The target was a YhcG N-terminal domain-containing protein from Bacteroidota.

Target sequence: MNQIIIHQQFIQDIKTIVNSARGNAYRAINTTMVAAYWHIGQRIVEEEQNGQHRAEYGKYILKELSNALNNEFGKGFDERELSRMRQFYLTFPIRDSLRPELTWTHYRTLIRVENEQAYFYC

Starting minibinder sequence: SEKERLESVYEMFLRQMGREIEKSDGEAAEYLSRRLSNLKRDFEKALAEGDAKAMREAILKFINQ

This is the structural model for those sequences.
């Protein structure tokens, strides 16, 4: 009886440690990917502005980018997905300048502040 | 429009999280599935009510987890 209870508690303690570590790792991966999508969207918008806002140039850059990214990294970067990353940036702009050393936690905080400021200004 | 942009962002997260869940197993897949279910519930309710503020809040809640 006591050995069975002790064994089960030991196993449960190890499972808790593993589950917590896995949960933290997956949150970090998700946060990193969300930040990457935002930066990709920002760079697409910047490139469109360099093309002086020509609609045909915007279509061209998404098509060429999609081909290049899928060739390098495999599927997952079709034009529709890249367009959604573009819309992500446009929907949640950060007013402060972007810096490459900033983390997703920092951008998450900045997005929250921007929404509060937009609320007061609207 | 903002509603159209919010719907586009929502669809992006559905697709991307679906891919991540497909690559995952065990506790990771369960964790990601729970996050996605929470986003779906909140966003689709807001969409049905035409509440763009609530649509935005659902996305921000998902991002800030």
């Amino acid at each position: 009886m006591n050995q069975i209870i002790i064994h089960q508690q030991f196993i449960q303690d190890i499972k808790t440690i593993v589950n917590s570590a896995r949960g933290n790792a997956y949150r970090a991966i998700n946060t990193t990917m969300v930040a990457a999508y935002w930066h990709i969207g920002q760079r697409i918008v910047e490139e469109e502005q360099n093309g002086q806002h020509r609609a045909e140039y915007g279509k061209y850059i998404l098509k060429e980018l999609s081909n290049a990214l899928n060739n390098e990294f495999g599927k997952g970067f079709d034009e529709r997905e890249l367009s959604r990353m573009r819309q992500f940036y446009l929907t949640f702009p950060i007013r402060d300048s972007l810096r490459p050393e900033l983390t997703w936690t920092h951008y998450r905080t900045l997005i929250r502040v921007e929404n509060e400021q937009a609320y007061f200004y609207c | 429009s903002e509603k159209e942009r919010l719907e586009s962002v929502y669809e992006m997260f559905l697709r991307q999280m679906g891919r991540e869940i497909e690559k995952s197993d065990g506790e990771a897949a369960e964790y990601l599935s729970r996050r996605l279910s929470n986003l779906k519930r909140d966003f689709e309710k807001a969409l049905a009510e035409g509440d763009a503020k609530a649509m935005r809040e659902a996305i921000l809640k998902f991002i800030n987890q």

All structures and binding effects described here were computed, and none was measured in a laboratory.

## E27Y

Glu27, in the binder's second helix, rested against the target's Asn19. Once it became tyrosine, the binder was predicted to bind more loosely, so the starting design remained the running best. The mutant could not be placed reliably on the target, leaving it unclear whether the lost charge or the added bulk was responsible.

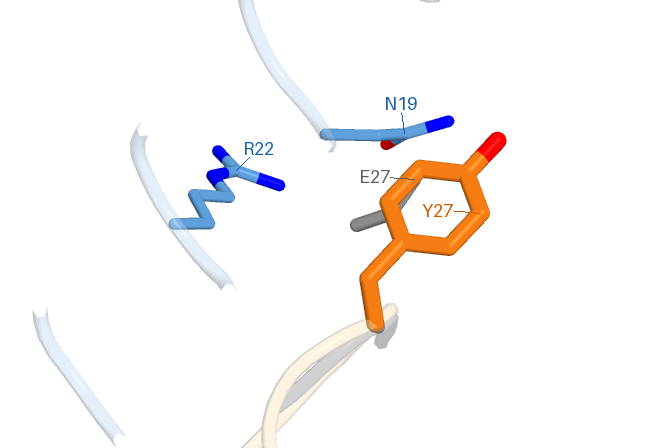
E27Y laid onto the earlier design's pose, with the old side chain in gray, the new one in orange, and target residues Asn19 and Arg22 in blue. These views use one predicted model apiece and draw its polar contacts as dashes; the discussion ignores those that don't recur across predictions.

## R19Q

Arg19, in the binder's first helix, only grazed the target's Gly76 and Glu81. Following R19Q, the binder was expected to bind about as tightly as the running best, and the substitution was not kept. Glutamine still brushed Gly76, while binder Leu32 gained contact with target Asn30. The arginine's charge apparently contributed little, despite the nearby glutamate.

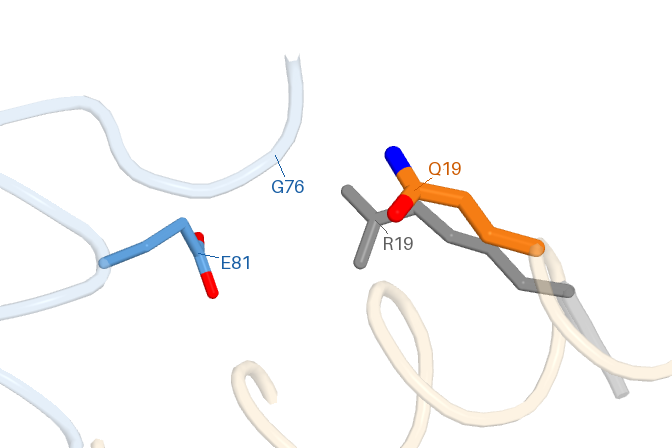
R19Q with target residues Gly76 and Glu81.

## M17Q

Met17, also in the binder's first helix, lightly touched the target's Asn30. Predicted affinity after M17Q was about level with the running best, so methionine stayed. Glutamine formed a hydrogen bond to Asn30, but binder Glu11 lost its salt bridge to target Arg84. The gain and the loss may have cancelled out.

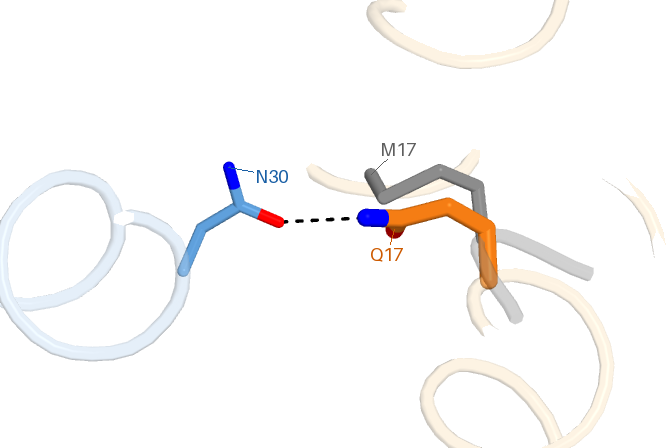
M17Q with target residue Asn30.

## Q16I and K53E

Gln16, in the binder's first helix, lay against the target's Tyr37 and hydrogen-bonded to both Tyr37 and Glu81. Binder Lys53, in the third helix, had no lasting target contact. Once Q16I and K53E were in place, modelled binding was looser, and both were dropped.

No dependable pose emerged. Isoleucine's side chain cannot form hydrogen bonds, making Q16I the likelier cause, though the paired change could not establish that.

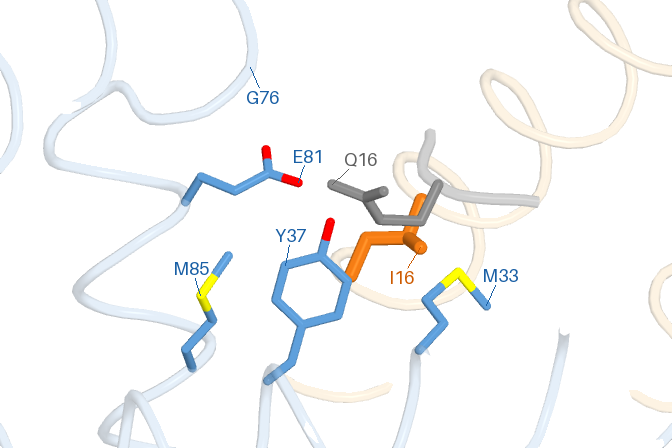
Q16I with target residues Met33, Tyr37, Gly76, Glu81 and Met85.

## S24V

Ser24 sat in the loop between the binder's first two helices, just reaching the target's Tyr26. Following S24V, the binder was predicted to bind more tightly, and this mutant became the running best.

Valine made no steady contact with the target, but binder Met17 now packed against target Asn30. The benefit may have been indirect, with the branched side chain restricting the loop and adjusting how the first helix sat.

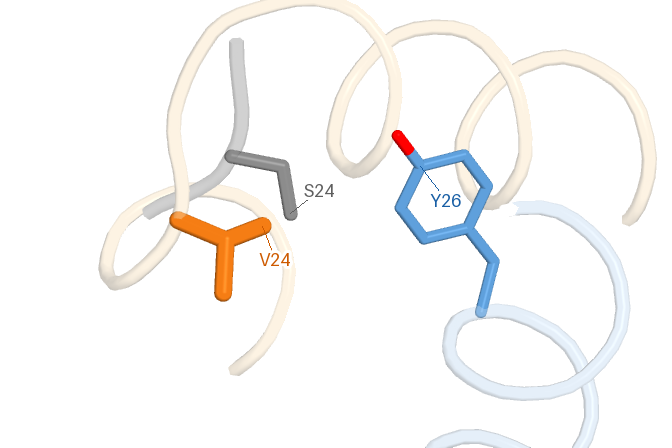
S24V with target residue Tyr26.

## Y31R

Tyr31, in the binder's second helix, lay against the target's Tyr26 and Arg27. Computed affinity after Y31R fell far below that of the running best, and tyrosine stayed. The mutant had no reliable pose. Plausibly, it suffered both from losing the aromatic ring and from bringing a positive charge close to the target's Arg27.

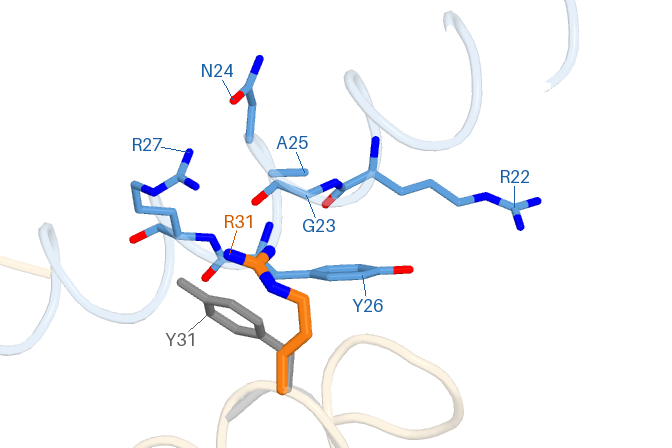
Y31R laid onto the earlier design's pose, with target residues Arg22 through Arg27.

## S8A and E20F

In the binder's first helix, Ser8 now only skimmed the target's Arg84 and Gln87, while Glu20 leaned on the target's Met33. Once S8A and E20F were introduced, the binder was predicted to bind far more loosely, and neither was kept.

The mutant's position on the target was uncertain. Phenylalanine might have crowded the surface around Met33, but the effects of the two substitutions could not be separated.

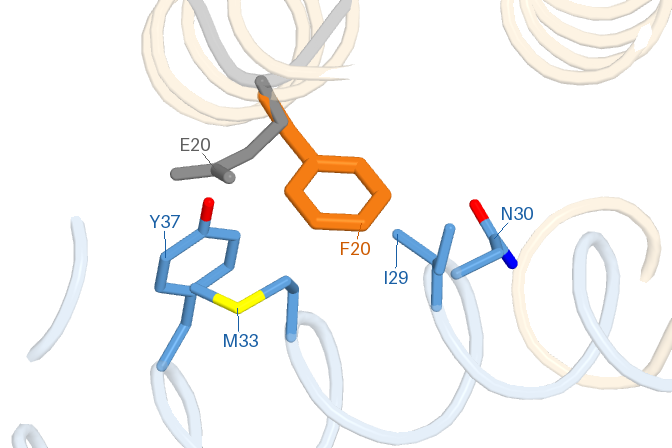
E20F laid onto the earlier design's pose, with target residues Ile29, Asn30, Met33 and Tyr37.

## A28L

Ala28, in the binder's second helix, nestled against the target's Tyr26. Following A28L, the binder was expected to bind less tightly, so alanine stayed.

Leucine reached target Ile29 as well as Tyr26, and binder Ser8 gained packing against target Gln87. However, binder Met17 lost its packing with target Asn30, as did binder Tyr31 with target Arg27. The larger side chain probably acted as a wedge, gaining contact at its neighbours' expense.

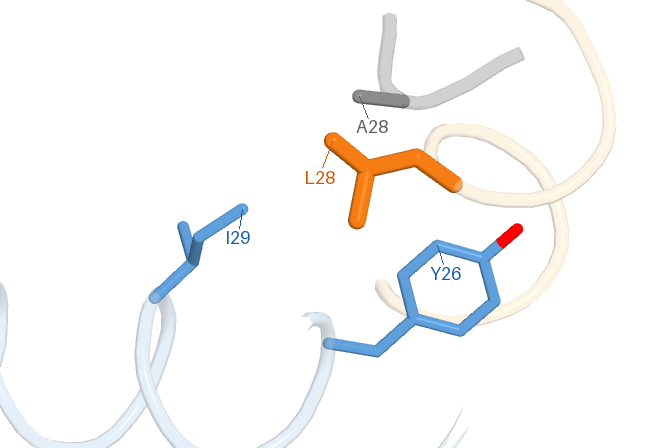
A28L with target residues Tyr26 and Ile29.

## R15S and L60E

Arg15, in the binder's first helix, packed and formed a salt bridge with the target's Glu81, but also lay near the target's positively charged Arg84. Binder Leu60, in the third helix, touched target Phe92. Predicted affinity rose after R15S and L60E, and both joined S24V in the running best.

Ser15 only brushed Glu81, while Glu60 still rested on Phe92, presumably through its hydrocarbon stem. Relief from repulsion by Arg84 may have outweighed the lost salt bridge, although neither substitution was tried alone.

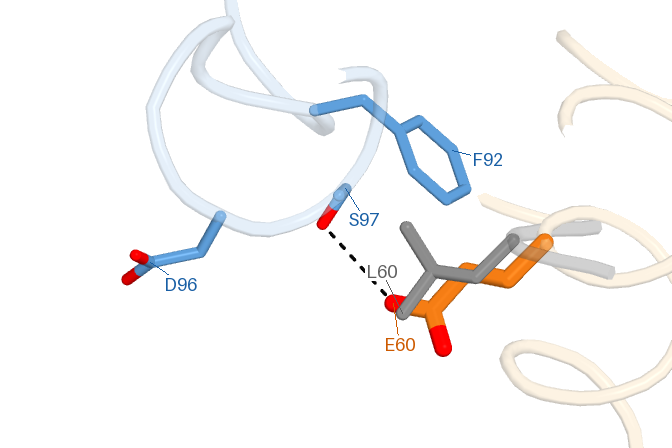
L60E with target residues Phe92, Asp96 and Ser97.

## Q16H

The binder's Gln16 now sat against the target's Tyr37 and Met85, with hydrogen bonds to Glu81 and the backbone of Gly76. Once histidine took its place, modelled binding was much looser, and the mutant was set aside. No trustworthy pose was found. Histidine is polar too, but its rigid ring probably could not reproduce the reach and bonding geometry of glutamine's amide.

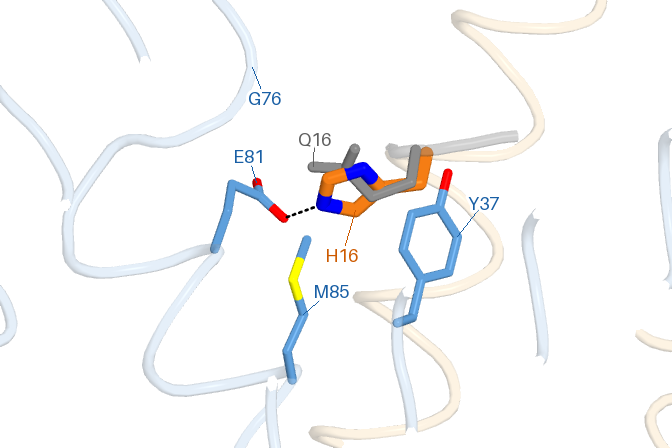
Q16H with target residues Tyr37, Gly76, Glu81 and Met85.

## Y31S

The binder's Tyr31 still lay against the target's Tyr26 and Arg27. Following Y31S, the binder was predicted to bind less tightly, and tyrosine was retained.

Serine made no lasting target contact, and binder Arg35 ended up near the like charge of target Arg27. Together with Y31R, this suggested that the broad aromatic ring supplied packing that neither a small polar residue nor a long charged one could replace.

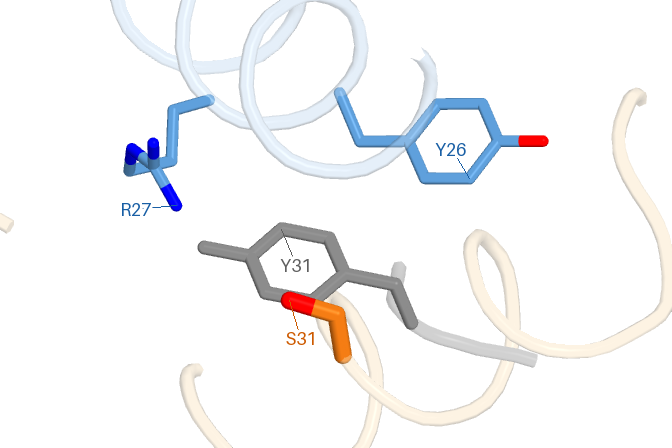
Y31S with target residues Tyr26 and Arg27.

## I59F

Ile59, in the binder's third helix, packed against the target's Phe92. Computed affinity after I59F dropped sharply relative to the running best, so isoleucine stayed. The pose was too uncertain to reveal why. Aromatic rings often pair well, but this site may have lacked room for another.

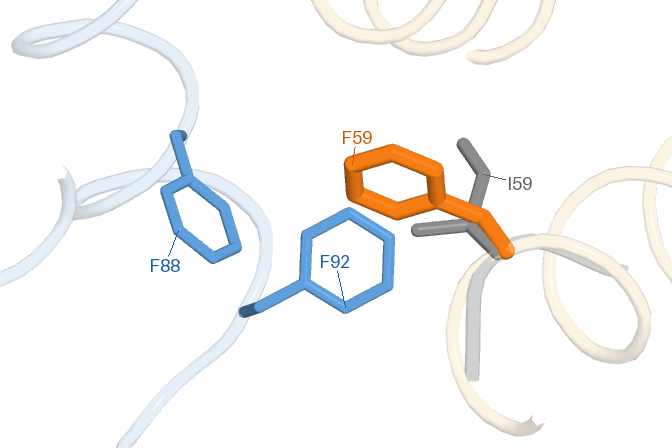
I59F laid onto the earlier design's pose, with target residues Phe88 and Phe92.

## M17K

In the running best, Met17 rested on the target's Asn30. Once it became lysine, the binder was expected to bind far more loosely, and the substitution was discarded.

The binder took a different pose, with Lys17 hydrogen-bonded to the backbone of target Thr91. Since neutral glutamine had been tolerated here in the starting design, the difficulty was probably the positive charge more than polarity itself.

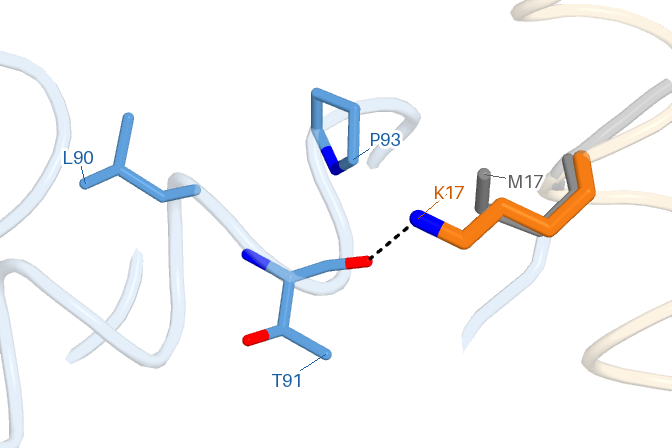
M17K with the old binder laid onto the new pose, alongside target residues Leu90, Thr91 and Pro93.

## S15N

The binder's Ser15 made only glancing contact with the target's Glu81. Following S15N, predicted binding was about as tight as in the running best, which kept its serine.

Asparagine packed against Glu81 and hydrogen-bonded to it, while binder Glu11 traded its salt bridge with target Arg84 for simple packing. As with M17Q, a new hydrogen bond may have been offset by that loss.

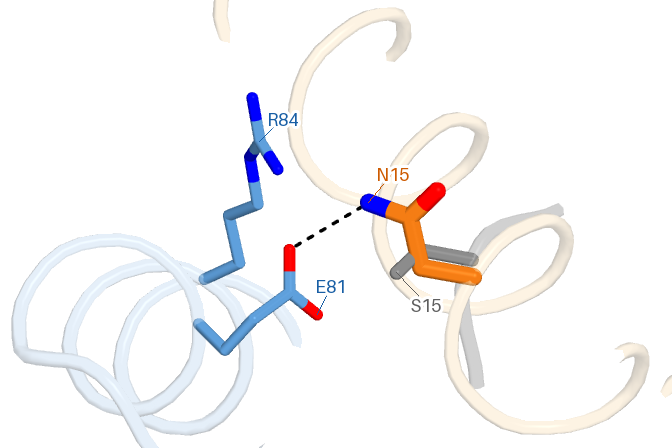
S15N with target residues Glu81 and Arg84.

## R35T

Arg35, in the binder's second helix, hardly reached the target's Asn30. Modelled affinity increased after R35T, and the substitution was carried into the running best.

Threonine had no consistent target contact, so direct interactions did not explain the gain. Removing a positive charge from the neighbourhood of target Arg27 may have helped, although the two arginines had come notably close only in the Y31S mutant.

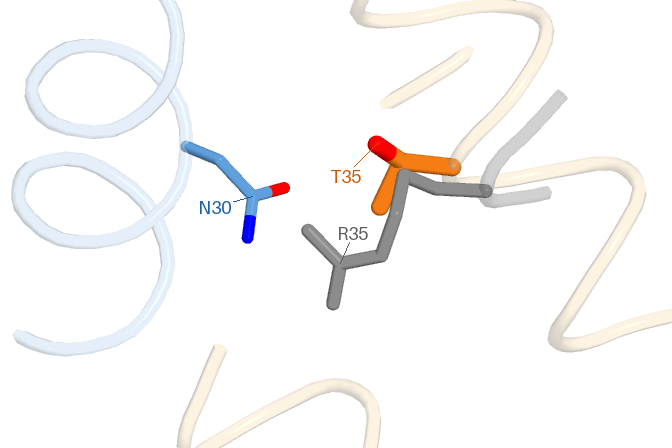
R35T with target residue Asn30.

## Q16F

The binder's Gln16 still touched the target's Tyr37 and Met85 and hydrogen-bonded to Glu81 and the Gly76 backbone. Once phenylalanine replaced it, the binder was predicted to bind much more loosely, and glutamine stayed.

The ring kept only the packing against Tyr37, and a new hydrogen bond from binder Ser15 to target Glu81 evidently did not compensate. Like the isoleucine and histidine mutants, this pointed to a need for glutamine's particular shape and hydrogen bonds.

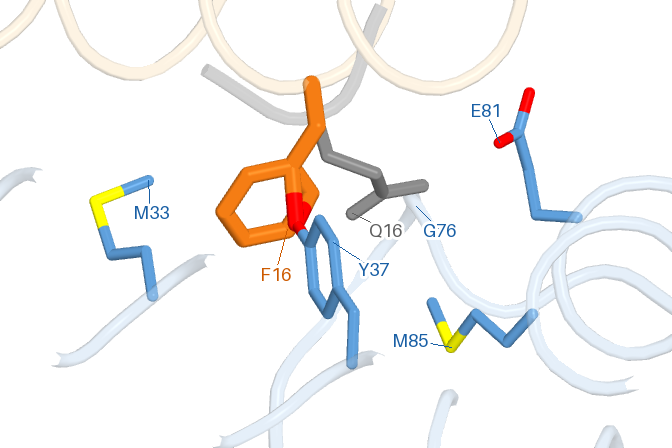
Q16F with target residues Met33, Tyr37, Gly76, Glu81 and Met85.

## F62T

Phe62, in the binder's third helix, leaned on the target's Asn30. Following F62T, the binder was expected to bind far less tightly, and the mutant was dropped.

Hydrogen bonds formed from the Thr62 backbone to Asn30 and from binder Ser15 to target Glu81. Yet the binder's Phe13 and Met17 both lost packing against target Tyr37, and Met17 also came away from Asn30. The large ring had probably been holding those first-helix side chains in place.

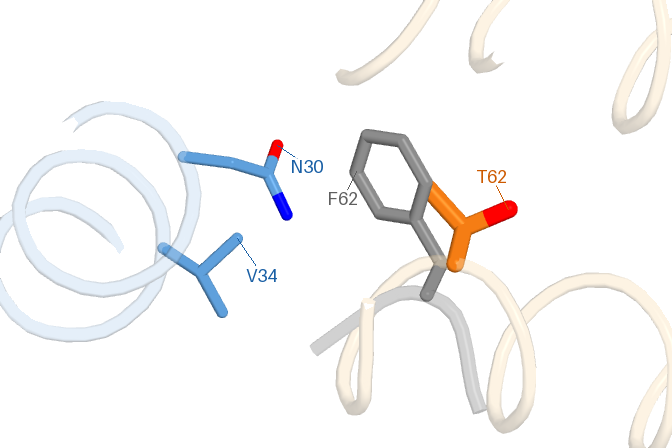
F62T with target residues Asn30 and Val34.

## I63M

Ile63, in the binder's third helix, sat on a hydrophobic patch formed by the target's Val34, Phe88 and Phe92. Predicted affinity went up after I63M, making this mutant the running best.

Methionine touched the same residues, and the backbone of binder Phe62 gained a hydrogen bond to target Asn30. The flexible, unbranched side chain may have fitted the patch more comfortably and let the end of the helix settle.

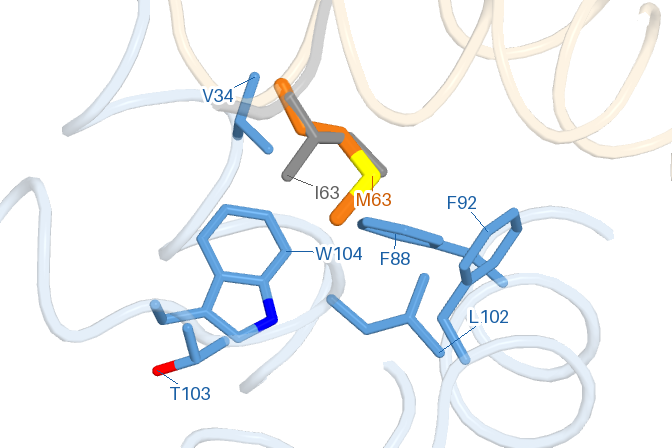
I63M with target residues including Val34, Phe88 and Phe92.

## F62N

The binder's Phe62 now met the target's Asn30 through both packing and a backbone hydrogen bond. Once it became asparagine, computed binding was far looser, and phenylalanine was retained.

Asn62 only grazed Asn30. Packing was lost between binder Phe13 and target Tyr37, binder Met17 and target Asn30, and binder Met63 and target Phe88. Binder Val9 gained contact with target Gln87, and binder Ser15 hydrogen-bonded to target Glu81, apparently without making up the difference. As with threonine, the scattered losses suggested that Phe62 braced its neighbours.

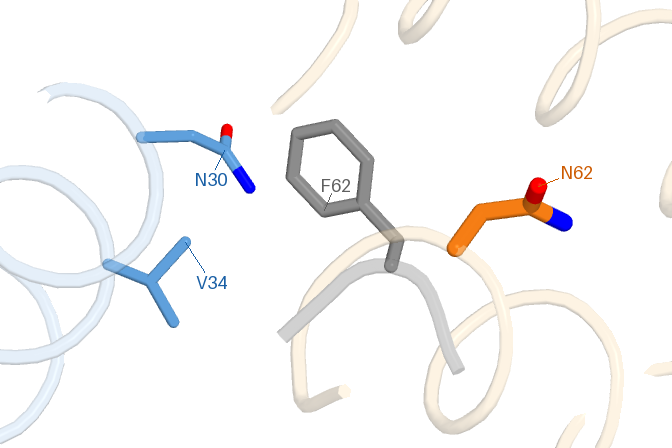
F62N with target residues Asn30 and Val34.

## The resulting design

The best design overall combined R15S, S24V, R35T, L60E and I63M. It was predicted to bind far better than the starting design, with a confidently modelled interface.

Final sequence: SEKERLESVYEMFLSQMGREIEKVDGEAAEYLSRTLSNLKRDFEKALAEGDAKAMREAIEKFMNQ

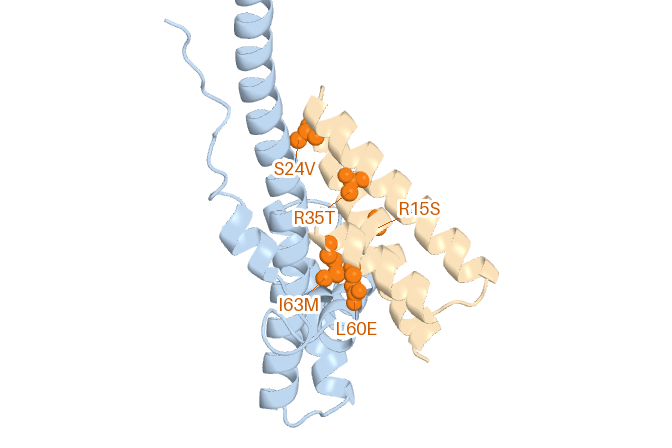
The whole final complex, with the target in pale blue, the binder in pale orange, and side chains that differ from the start as orange spheres.

## What this target wants from a binder

The predictions favored a hydrophobic face over the target's Val34, Tyr37, Met85, Phe88 and Phe92. The binder supplied it through Leu6, Val9, Met12 and Phe13, which were never varied, along with Met17, Ile59 and Met63. Flexible methionine was preferred to isoleucine at position 63, and the aromatic bulk of binder Phe62 seemed to support the whole arrangement.

Beside that face, the predictions favored glutamine at binder position 16, hydrogen-bonded to the target's Glu81 and Gly76 backbone. Around the target's Arg22, Tyr26 and Arg27, they preferred a second helix bearing acidic Glu27, small Ala28 and aromatic Tyr31. Binder Val24 and Thr35 improved predicted binding without steady target contact, while Ser15 and Glu60 could be credited only as a pair.

The changes to avoid, by these predictions, were extra bulk at binder positions 28 and 59, positive charge at 17 and 31, small polar residues at 31 and 62, and replacement of Gln16. A new hydrogen bond brought no predicted gain when established packing or a salt bridge was lost along with it.